# Minibinder replacements against peptidase M20 protein C757.05c

A proline in a loop, with aspartates, glutamates and lysines nearby, marked the site considered here. The target was peptidase M20 domain-containing protein C757.05c from Schizosaccharomyces pombe, and the binder was an 89-residue miniprotein.

Target sequence: GPLNFGYLSWGQHSILEQDSVQLISHQSLLPAGDNLISLHKSLVEIESLGGNEVNVSDFLKSYLESKGLTVELQRVSSNPTVRDNVYAYLGSQRNTKVVLTSHIDTVNPFLPYYIEGDKIHGRGSCDAKSSVAAQIFAMLELMSEGKVQEGDLSLLFVVGEEIDGIGMKTVANKLNADWEVAIFGEPTENKLGVGHKGNFRFDVYAHGKACHSGYPQEGFSAIEFLLRQCVKLMDTDLPKSKLLGPSTINIGTIEGGAAANILAAEAKAEVFIRVAEDIETIRDIAEDLFDTEHSEIKVIQYSPPQYLDYDIPGMDTVVLAYATDIPYLSDRKMKIYLFGPGSIREAHGPNEYVTFSQLFEGLNGYKRMVMYNLR

Starting binder: DKVEIEVTYNGRTYEYYFETPEKAIRFIKLILRRFAKRGAKEVTITVTSEDPEELERLAEEIKEALEKLGYKSVEITVEGNKVTITAKE

A model of the two together, with the target as the first chain:
């Protein structure tokens, strides 16, 4: 959004100049050939902002075919641009026990690739091209080690996760491949995601009757009504999830009124609840408070909390505050994991990076997760 | 003391966890009104607490709330530190 470009104004200009100098001096030390780091570099250098993913999809098709995999491009849309998911597997068996999956789009704006110390910078270097690269090399290494064969493991890379979810939605509806286990890549600091909270976002529109503030009995204040109902919402004791922790309530904006001496005829609030448990009851609470003769509610986002598998011995776990594409597949009978290099705190910002050690630890983590589930 | 509550209605089971019994009872009374408004024909509530006196008090308050909402059959079963309340219209 506009904030990303605002961040790139005066201060970003200074940073880019310094980073460019460091990038030039450091590039002479990069590993040559075909390896995890060179694949990650190739992926990050290909711009794949949401809605503009075709070049990274085409690259992945060529790369994965060169490694002996069968690759299907799944057309998601053609207008205004071609957008293809990438599905890859050994031989002709499209159904596999395990699928490694991540998204290939990035948020705005594009940030150039460069290395500074142990950090690999660039848009998507962490979210989620680190997972894409690590998942690919997990498969390639397991193949070369003789540990996976036809029917064991596939790779699925989708478009649009950061904007509209259309890639995974198209997979759910039209790919017609079956898996027993799905391992989703997102920045989890190489820990197993145990779940993430749901999202309930809605707008409230309150309606009143304007009158002079000296004679309030002749009107009805939309602002006063809305404020009182928002306080009731904030004072509601919501339950905690043992696994995900508490639900949280944020009144993100509130506005209304015309002047200090006039009761407000209209008011609006934007509300965002991070849902730990029972989104249906929380919606009922909101509707009881706000869907009245004095107001109405408009639901903007409504997704329940997601619980995940985390049964791999010896791996650390984490509760995640962000949403994923996982819900598009949550109705299937399969195990679902979430795991990947890097931190979400760095991922969408102006200084996105992943470290070399995080990438290699992620690679080893994916290999471990695949072997655990093939046993 | 902390209170764990499990509620089953319409074939779905929800788990709730509260820091105090006061928070638990306020929430349960609220959701029971909403279940009744949705036309729930049967509701099962299981309360877990380490304090037997709080457990008994919570069970009685839940029973009273269900009866006030018009459920005709409200049965309580006690098993150690758990109480199960089953209500039917």
């Amino acid at each position: 959004g506009p904030l990303n470009f605002g961040y790139l104004s005066w201060g970003q200009h200074s940073i880019l100049e310094q980073d460019s100098v460091q990038l030039i001096s450091h590039q002479s030390l990069l590993p040559a050939g075909d390896n995890l780091i060179s694949l990650h570099k190739s992926l990050v250098e290909i711009e794949s902002l949401g809605g503009n993913e075709v070049n990274v999809s085409d690259f992945l098709k060529s790369y994965l075919e060169s490694k002996g995999l069968t690759v299907e491009l799944q057309r998601v849309s053609s207008n205004p641009t071609v957008r293809d998911n990438v599905y890859a597997y050994l031989g002709s068996q499209r159904n596999t026990k395990v699928v490694l999956t991540s998204h290939i789009d990035t948020v705005n704006p594009f940030l150039p690739y460069y290395i500074e110390g142990d950090k690999i910078h660039g848009r998507g270097s962490c979210d989620a091209k680190s997972s894409v690269a690590a998942q690919i090399f997990a498969m390639l290494e397991l193949m070369s080690e003789g540990k996976v064969q036809e029917g064991d493991l596939s790779l699925l890379f989708v478009v649009g996760e950061e904007i509209d979810g259309i890639g995974m939605k198209t997979v759910a509806n039209k790919l017609n491949a079956d898996w027993e286990v799905a391992i989703f890549g997102e920045p989890t600091e190489n820990k197993l995601g145990v779940g993430h909270k749901g999202n309930f976002r809605f707008d409230v529109y309150a309606h009143g009757k304007a009158c002079h503030s000296g004679y309030p009995q002749e009107g009805f204040s939309a602002i006063e009504f809305l404020l009182r109902q928002c306080v009731k919402l904030m004072d509601t004791d919501l339950p905690k999830s043992k696994l995900l922790g508490p639900s949280t309530i944020n009144i993100g904006t509130i506005e209304g009124g015309a002047a200090a001496n006039i009761l407000a005829a209209e008011a609006k609030a934007e509300v965002f609840i991070r849902v730990a448990e029972d989104i249906e009851t929380i919606r009922d609470i909101a509707e009881d408070l706000f869907d009245t003769e004095h107001s109405e509610i408009k639901v903007i986002q409504y997704s329940p909390p997601q619980y995940l598998d985390y049964d791999i011995p010896g791996m650390d776990t984490v509760v995640l505050a962000y949403a994923t594409d996982i819900p598009y597949l949550s109705d299937r009978k399969m195990k679902i994991y979430l795991f990947g290099p890097g931190s979400i705190r760095e991922a969408h910002g102006p200084n996105e990076y992943v470290t070399f050690s995080q990438l290699f630890e992620g690679l080893n983590g994916y290999k471990r997760m695949v072997m655990y589930n093939l046993r | 003391d902390k209170v764990e509550i499990e509620v089953t209605y319409n074939g779905r089971t929800y788990e709730y966890y509260f820091e105090t019994p006061e928070k638990a009872i306020r929430f349960i009374k609220l959701i029971l009104r909403r279940f009744a408004k949705r036309g729930a024909k049967e509701v099962t509530i299981t309360v877990t607490s380490e304090d037997p006196e709080e457990l008994e008090r919570l069970a009685e308050e839940i029973k009273e709330a269900l009866e006030k909402l018009g459920y005709k059959s409200v049965e309580i079963t006690v098993e150690g530190n758990k109480v199960t309340i089953t209500a039917k219209e």

All structures were predicted, and every outcome reflected a model's judgment of the interface rather than a measurement. Each candidate carried replacements in the best binder so far, called the parent.

## Candidate 1

Arg12 to Asn, Glu19 to Phe and Lys37 to Ala altered the second strand, a loop and the first helix. The starting binder had no reliable placement on the target, so the old residues had no assignable contacts. The candidate fared just as poorly in silico and was dropped.

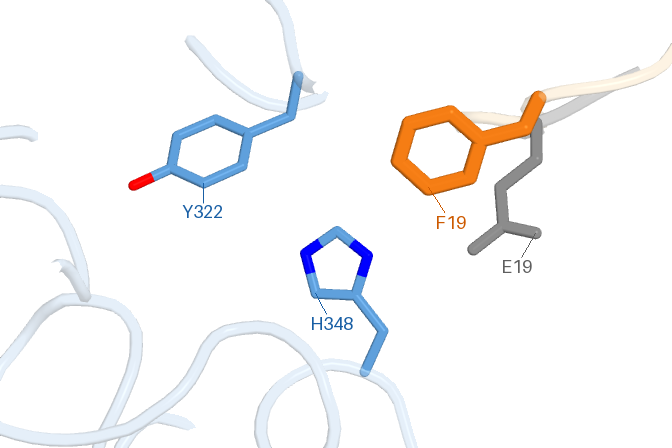
Glu19 to Phe, with the old side chain gray, the new one orange, and target Tyr322 and His348 blue. Here and below, any dashes link polar atoms that lie close in one sampled model; a bond that most other predictions lack is treated as absent in the text.

## Candidate 2

Lys23 to Asn and Lys37 to Arg changed two residues of the first helix, neither with a known partner. The prediction was no better, and the binder still lacked a convincing position.

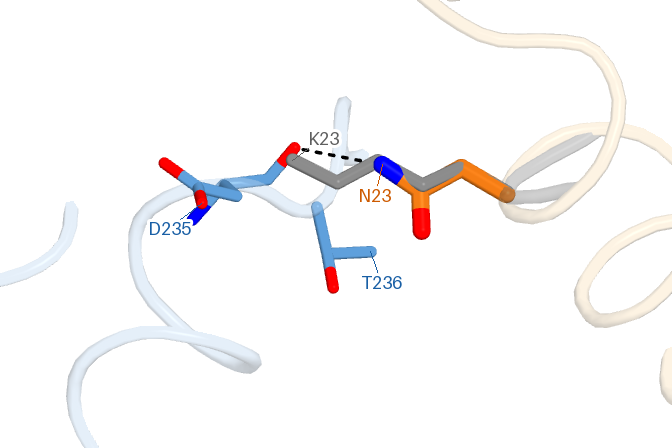
Lys23 to Asn, with target Asp235 and Thr236.

## Candidate 3

Leu30 to Ile, Ile31 to Leu and Phe35 to Ile reshaped hydrophobic residues of the same unplaced helix. This candidate came out level with the parent in silico. Its placement was equally uncertain, and the starting design remained the parent.

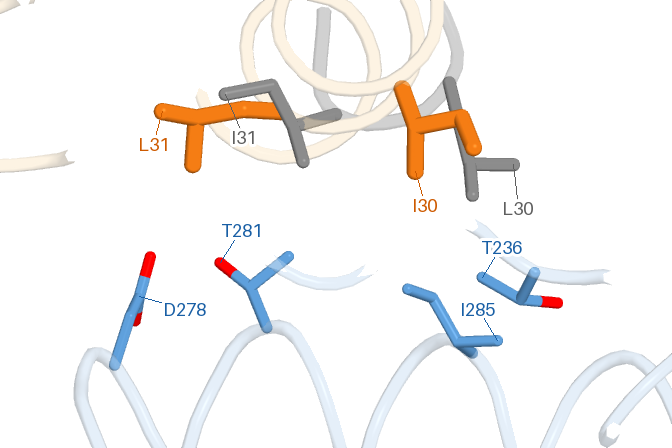
Leu30 to Ile and Ile31 to Leu, with target Thr236, Asp278, Thr281 and Ile285.

## Candidate 4

Leu30 to Met, Ile31 to Leu and Phe35 to Leu revisited those positions. The candidate outperformed the parent in silico and replaced it.

The binder now had a defined position, with Met30 against target Thr281 and Ile285, and Leu31 against Thr281. Leu35 made no lasting contact. Flexible methionine may have helped cover this uncharged patch of the target helix, but candidate 3 differed at both 30 and 35, so neither replacement could be credited alone.

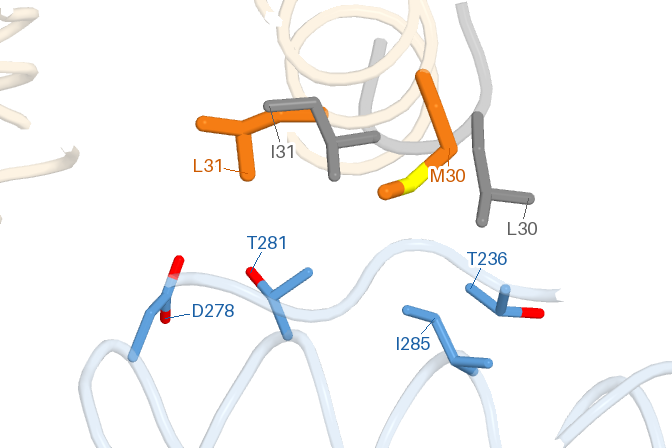
Leu30 to Met and Ile31 to Leu, with target Thr236, Asp278, Thr281 and Ile285.

## Candidate 5

Phe27 to Met and Leu35 to Ile both fell in the first helix. Phe27 had rested on target Pro239, while Leu35 had no regular partner. The pair was predicted to destabilize the complex, and the binder's placement became uncertain. Aromatic rings stack well on proline, so losing the ring may have contributed.

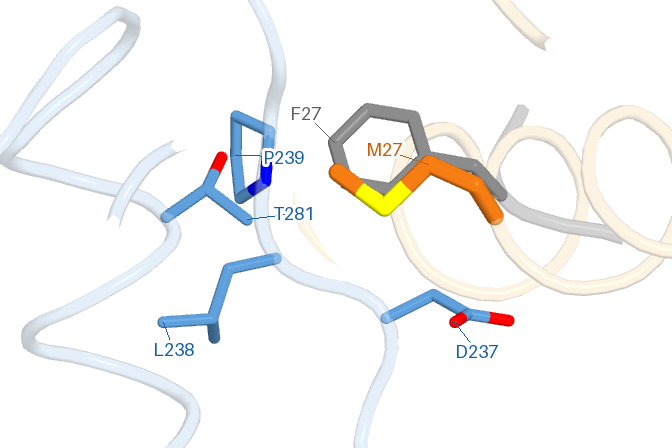
Phe27 to Met, with target Asp237, Leu238, Pro239 and Thr281.

## Candidate 6

Lys23 to Trp, at a residue that had only grazed target Asp237, accompanied Leu35 to Ile. The candidate underperformed in silico and had no dependable binding geometry. A bulky indole may have suited the acidic loop less well than lysine, although the two replacements were not separated.

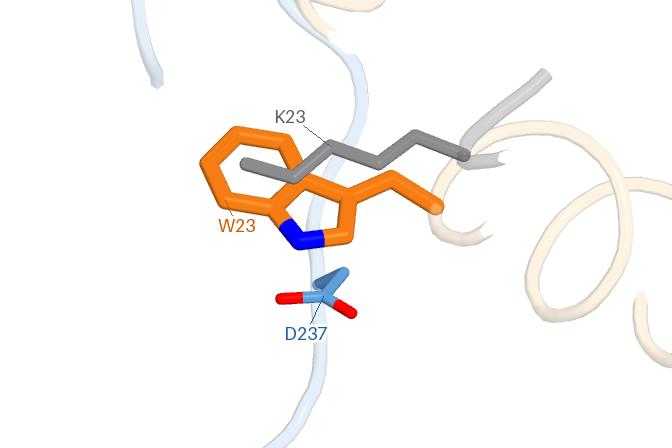
Lys23 to Trp, with target Asp237.

## Candidate 7

Phe27 to Leu put an aliphatic side chain where the ring had met target Pro239, again alongside Leu35 to Ile. The model predicted a destabilized complex with no clear arrangement. This fitted a preference for a ring at 27, but candidates 5 to 7 all shared Ile35, which clouded the comparison.

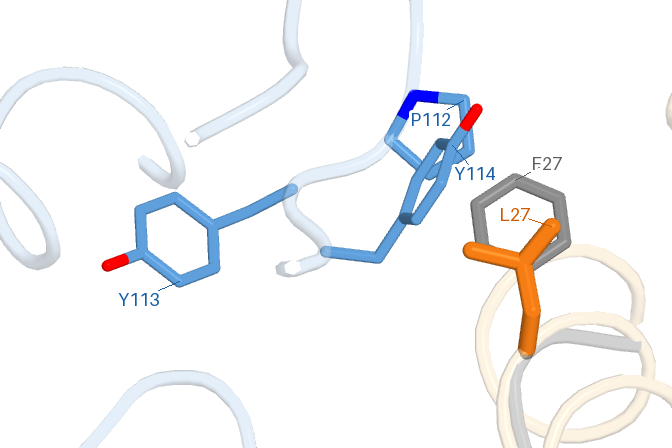
Phe27 to Leu, with target Pro112, Tyr113 and Tyr114.

## Candidate 8

Thr20 to Asn changed a loop residue with no consistent contact, and Arg26 to Tyr changed a helix residue salt-bridged to target Asp237. Together they underperformed in silico, leaving the binder without a reliable position. This parent may have depended on that charge pair to orient its helix.

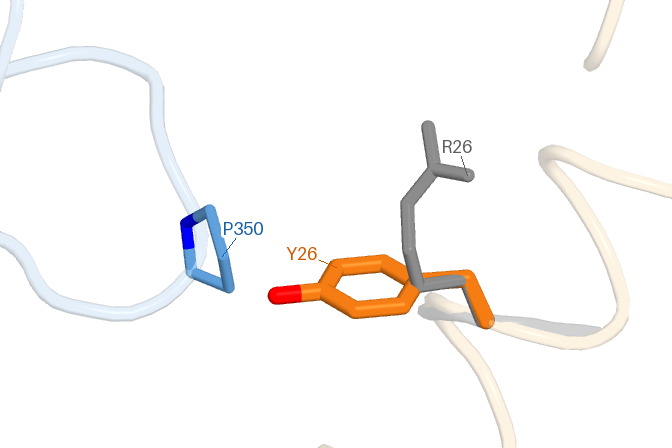
Arg26 to Tyr, with target Pro350.

## Candidate 9

The first helix received Glu22 to Arg, Arg26 to Trp and Met30 to Ile. Glu22 had no regular partner, Arg26 had paired with target Asp237, and Met30 had covered target Thr281 and Ile285. The set was predicted to destabilize the complex. No trustworthy interface remained, possibly because two contact residues changed at once.

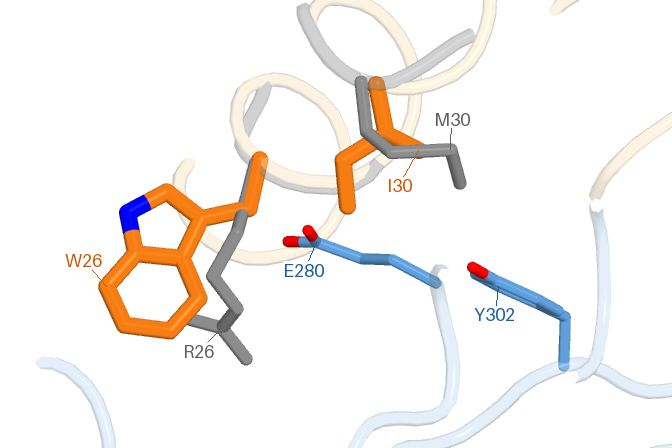
Met30 to Ile and Arg26 to Trp, with target Glu280 and Tyr302.

## Candidate 10

Lys2 to Glu altered a loop residue that had made no lasting contact. Tyr14 to Arg altered a second-strand residue that had lain against target Glu277 and Asp278. In silico, the candidate outperformed the parent, and both replacements were carried forward.

Arg14 formed salt bridges with target Glu277, Asp278 and Glu280, and Glu2 formed one with target Lys240, so complementary charge was a plausible reason. Binder Phe18 also reached target Pro239, and Phe27 reached target Thr281. In exchange, binder Glu4, Glu15 and Glu19 lost their respective polar links to target Lys242, Glu277 and Lys240.

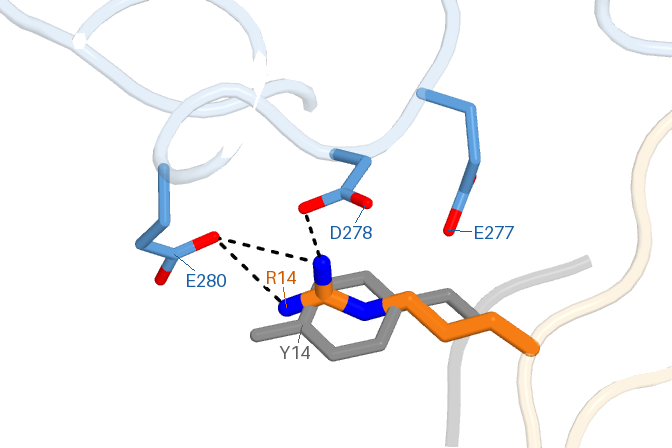
Tyr14 to Arg, with target Glu277, Asp278 and Glu280.

## Candidate 11

This candidate combined Arg14 to Phe, Tyr17 to Glu, Phe27 to Tyr, Met30 to Leu and Arg38 to His. Arg14 had engaged the acidic cluster, and Arg38 had paired with target Asp284. Tyr17, in the second strand, had touched target Lys240 and Lys242 and bonded to the Lys240 backbone. Phe27 and Met30 had together covered target Pro239, Thr281 and Ile285.

It underperformed by a wide margin in silico and could not be placed reliably. Losing the salt bridges of two arginines may have mattered, but no replacement was isolated.

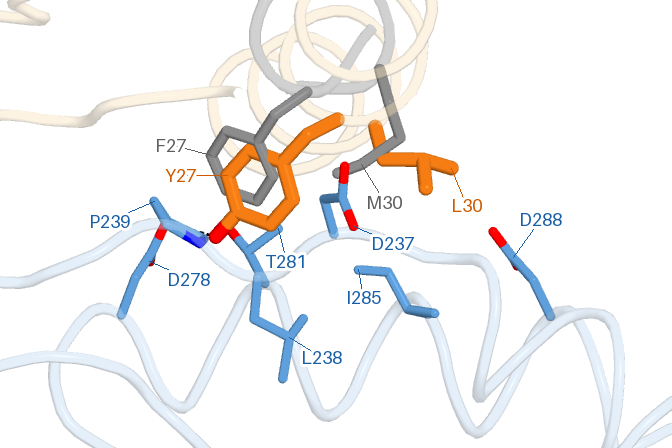
Phe27 to Tyr and Met30 to Leu, with target residues including Pro239, Thr281 and Ile285.

## Candidate 12

Tyr17 to Gln, Phe27 to Gly and Met30 to Thr shrank side chains that had met the target's two lysines, Pro239, Thr281 and Ile285. They were predicted to destabilize the complex severely, and no credible interface emerged. Much nonpolar surface was gone, and glycine may also have weakened the helix.

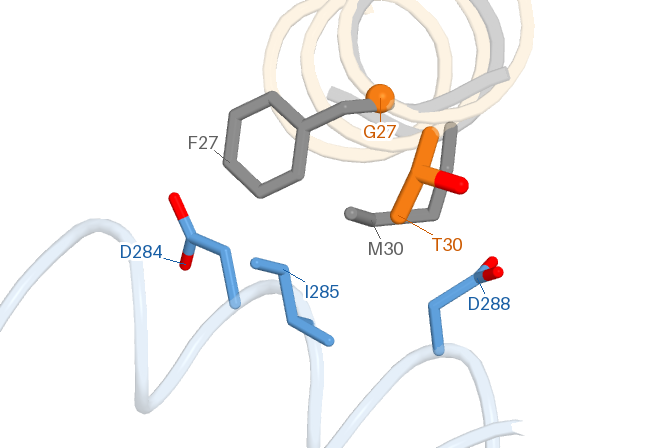
Met30 to Thr and Phe27 to Gly, with target Asp284, Ile285 and Asp288.

## Candidate 13

Glu2 to Lys and Arg14 to Tyr reversed candidate 10, removing its salt bridges to target Lys240 and the acidic cluster. Phe27 to Trp and Met30 to Leu changed the residues over target Pro239, Thr281 and Ile285, and Leu35 to Ile changed one without a regular partner. The combination outperformed the parent in silico and took its place.

Trp27 spanned target Leu238, Pro239, Asp278, Thr281 and Ile285, while Leu30 touched Ile285 and Ile35 stayed unengaged. Tyr14 lay against target Asp278 and hydrogen-bonded to Glu280, and the polar links from binder Glu4, Glu15 and Glu19 returned. The broader packing and restored links may both have helped, but the gain belonged to the whole set.

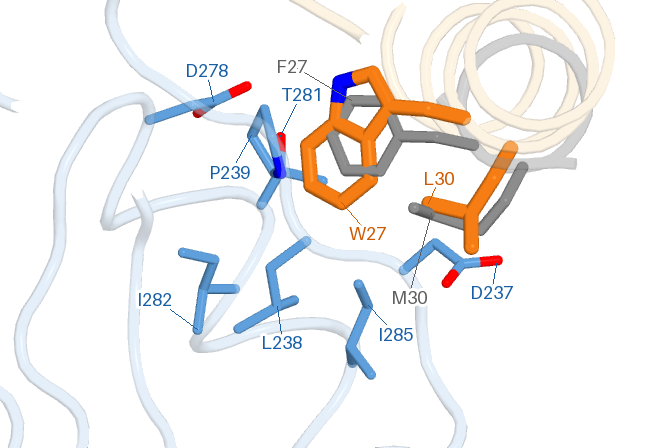
Phe27 to Trp and Met30 to Leu, with target residues including Leu238, Pro239, Thr281 and Ile285.

## Candidate 14

Ala24 to Ser, Arg26 to Tyr and Leu30 to Ile ran along the first helix. Ala24 had no consistent contact, Arg26 had paired with target Asp237, and Leu30 had touched target Ile285. The three were predicted to stabilize the complex greatly, and the candidate became the parent.

Tyr26 lay across target Thr236, Ile285 and Leu289 and hydrogen-bonded to Asp288. Ile30 met target Asp284, Ile285 and Asp288, and Ser24 brushed target Asp237. Binder Phe18 and Glu19 gained contacts around Asp237, while binder Arg12 and Tyr14 lost links to the acidic cluster.

Tyrosine plausibly suited a nonpolar patch with an acidic rim, offering both a ring and a hydroxyl. Yet Tyr26 had appeared without benefit in candidate 8, as had Ile30 in candidates 3 and 9, so their value probably depended on their neighbours.

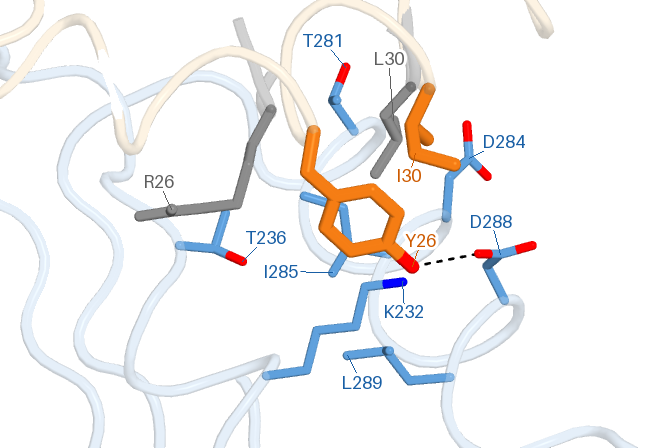
Arg26 to Tyr and Leu30 to Ile, with target residues including Thr236, Ile285, Asp288 and Leu289.

## Candidate 15

Trp27 to Phe came with Thr84 to Ile. Trp27 had contacted target Pro239, Asp278, Thr281 and Ile285, whereas Thr84, in the fifth strand, had no lasting partner. The candidate roughly matched the parent in silico and was not kept. Phe27 retained those contacts and Ile84 added none. Binder Ile30 gained target Thr281, while Glu19 lost target Lys240.

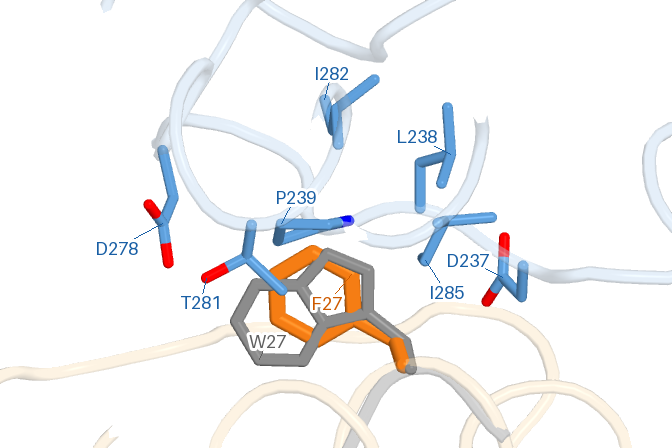
Trp27 to Phe, with target residues including Pro239, Asp278, Thr281 and Ile285.

## Candidate 16

Trp27 to Phe, over the same patch, was paired with Lys29 to Leu at a helix position lacking regular contacts. Predicted stability was essentially unchanged, and the parent stayed. Phe27 again reached the tryptophan's partners, Leu29 found none, and binder Glu19 lost its packing against target Lys240.

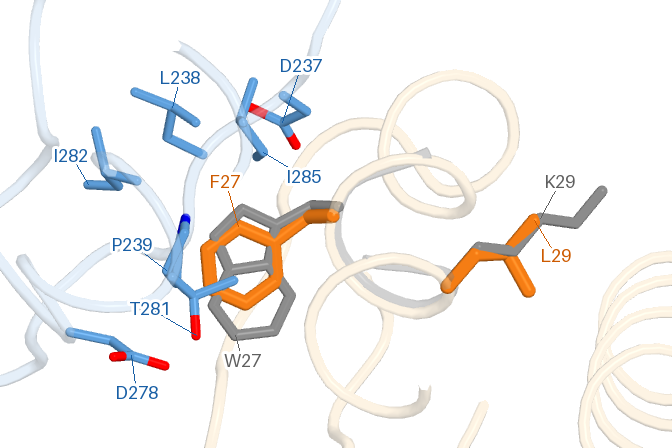
Trp27 to Phe and Lys29 to Leu, with target residues including Pro239, Thr281 and Ile285.

## Candidate 17

Trp27 to Phe alone changed the ring between the target's loop and helix. It performed on a par with the parent in silico and was not adopted. The ring kept its partners, and binder Ile30 added target Thr281. The smaller aromatic apparently sufficed in this background.

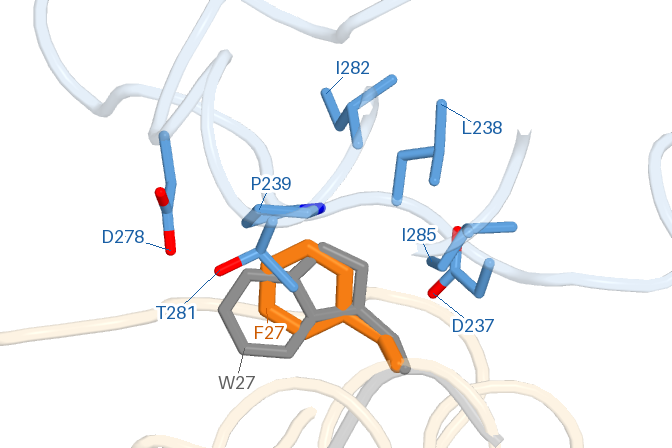
Trp27 to Phe, with target residues including Pro239, Asp278, Thr281 and Ile285.

## Candidate 18

Thr20 to Asn, Glu22 to Gln and Lys37 to Arg were made together. Only Thr20 had consistently engaged the target, through packing and a backbone hydrogen bond with Asp237. The predicted effect was neutral, so the parent was retained. Asn20 preserved both interactions, suggesting that either small polar residue would serve, and Gln22 and Arg37 stayed unengaged.

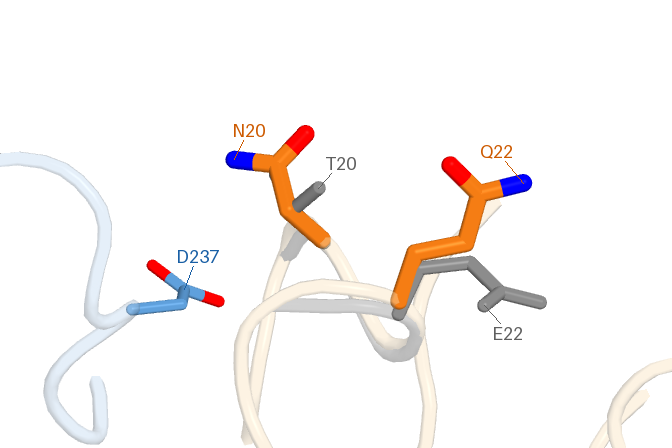
Thr20 to Asn and Glu22 to Gln, with target Asp237.

## Candidate 19

Arg34 to Ser shortened a helix residue that had formed salt bridges with target Asp278, Glu280 and Asp284 and a hydrogen bond with Thr281. This single replacement was predicted to destabilize the complex sharply, and the binder lost its defined position. Serine had neither the reach nor the charge to join those carboxylates, which suggested that Arg34 was an anchor.

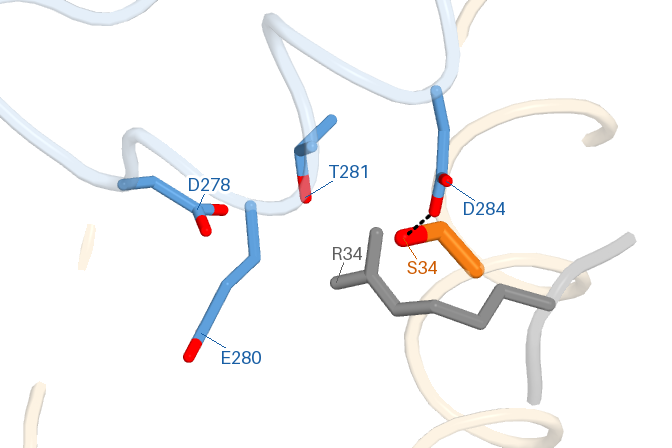
Arg34 to Ser, with target Asp278, Glu280, Thr281 and Asp284.

## The resulting design

Candidate 14 was the best overall, with a confidently predicted interface, and it far outperformed the start in silico. It carried Ala24 to Ser, Arg26 to Tyr, Phe27 to Trp, Leu30 to Ile, Ile31 to Leu and Phe35 to Ile.

Final binder: DKVEIEVTYNGRTYEYYFETPEKSIYWIKILLRRIAKRGAKEVTITVTSEDPEELERLAEEIKEALEKLGYKSVEITVEGNKVTITAKE

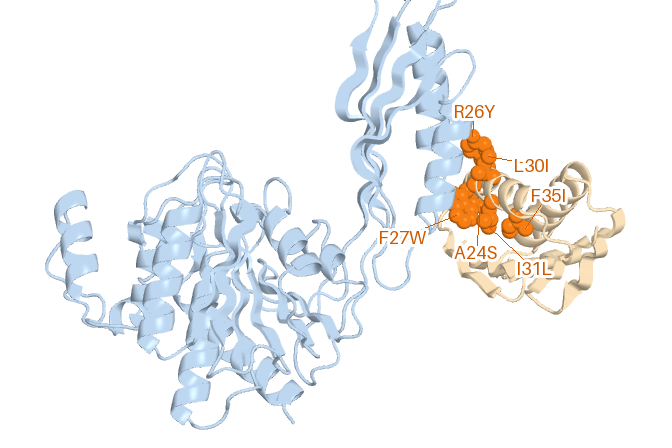
The final complex, with the target pale blue, the binder pale orange and side chains that differ from the start as orange spheres.

## What the predictions favored

The predictions favored a binder helix that covered the patch formed by target Pro239, Thr281 and Ile285. Position 27 suited an aromatic ring, with Trp and Phe about equal in the final background. Tyr26 and Ile30, introduced together with Ser24, extended the coverage toward target Asp288 and Leu289.

Long, positively charged side chains met the acidic rim. Binder Arg34 had the clearest support, while Arg33 and Arg38 paired with target Asp288 and Glu280. Along the target loop from Asp237 to Lys242, binder Tyr16, Tyr17 and Phe18 supplied aromatic packing, and residues 17, 19, 20 and 23 made backbone hydrogen bonds.

The replacements tried at binder positions 22, 29, 37 and 84 made little difference to the final design. The predictions argued against removing Arg34, shrinking several packing residues together, or assuming that a replacement would behave the same way in a different parent.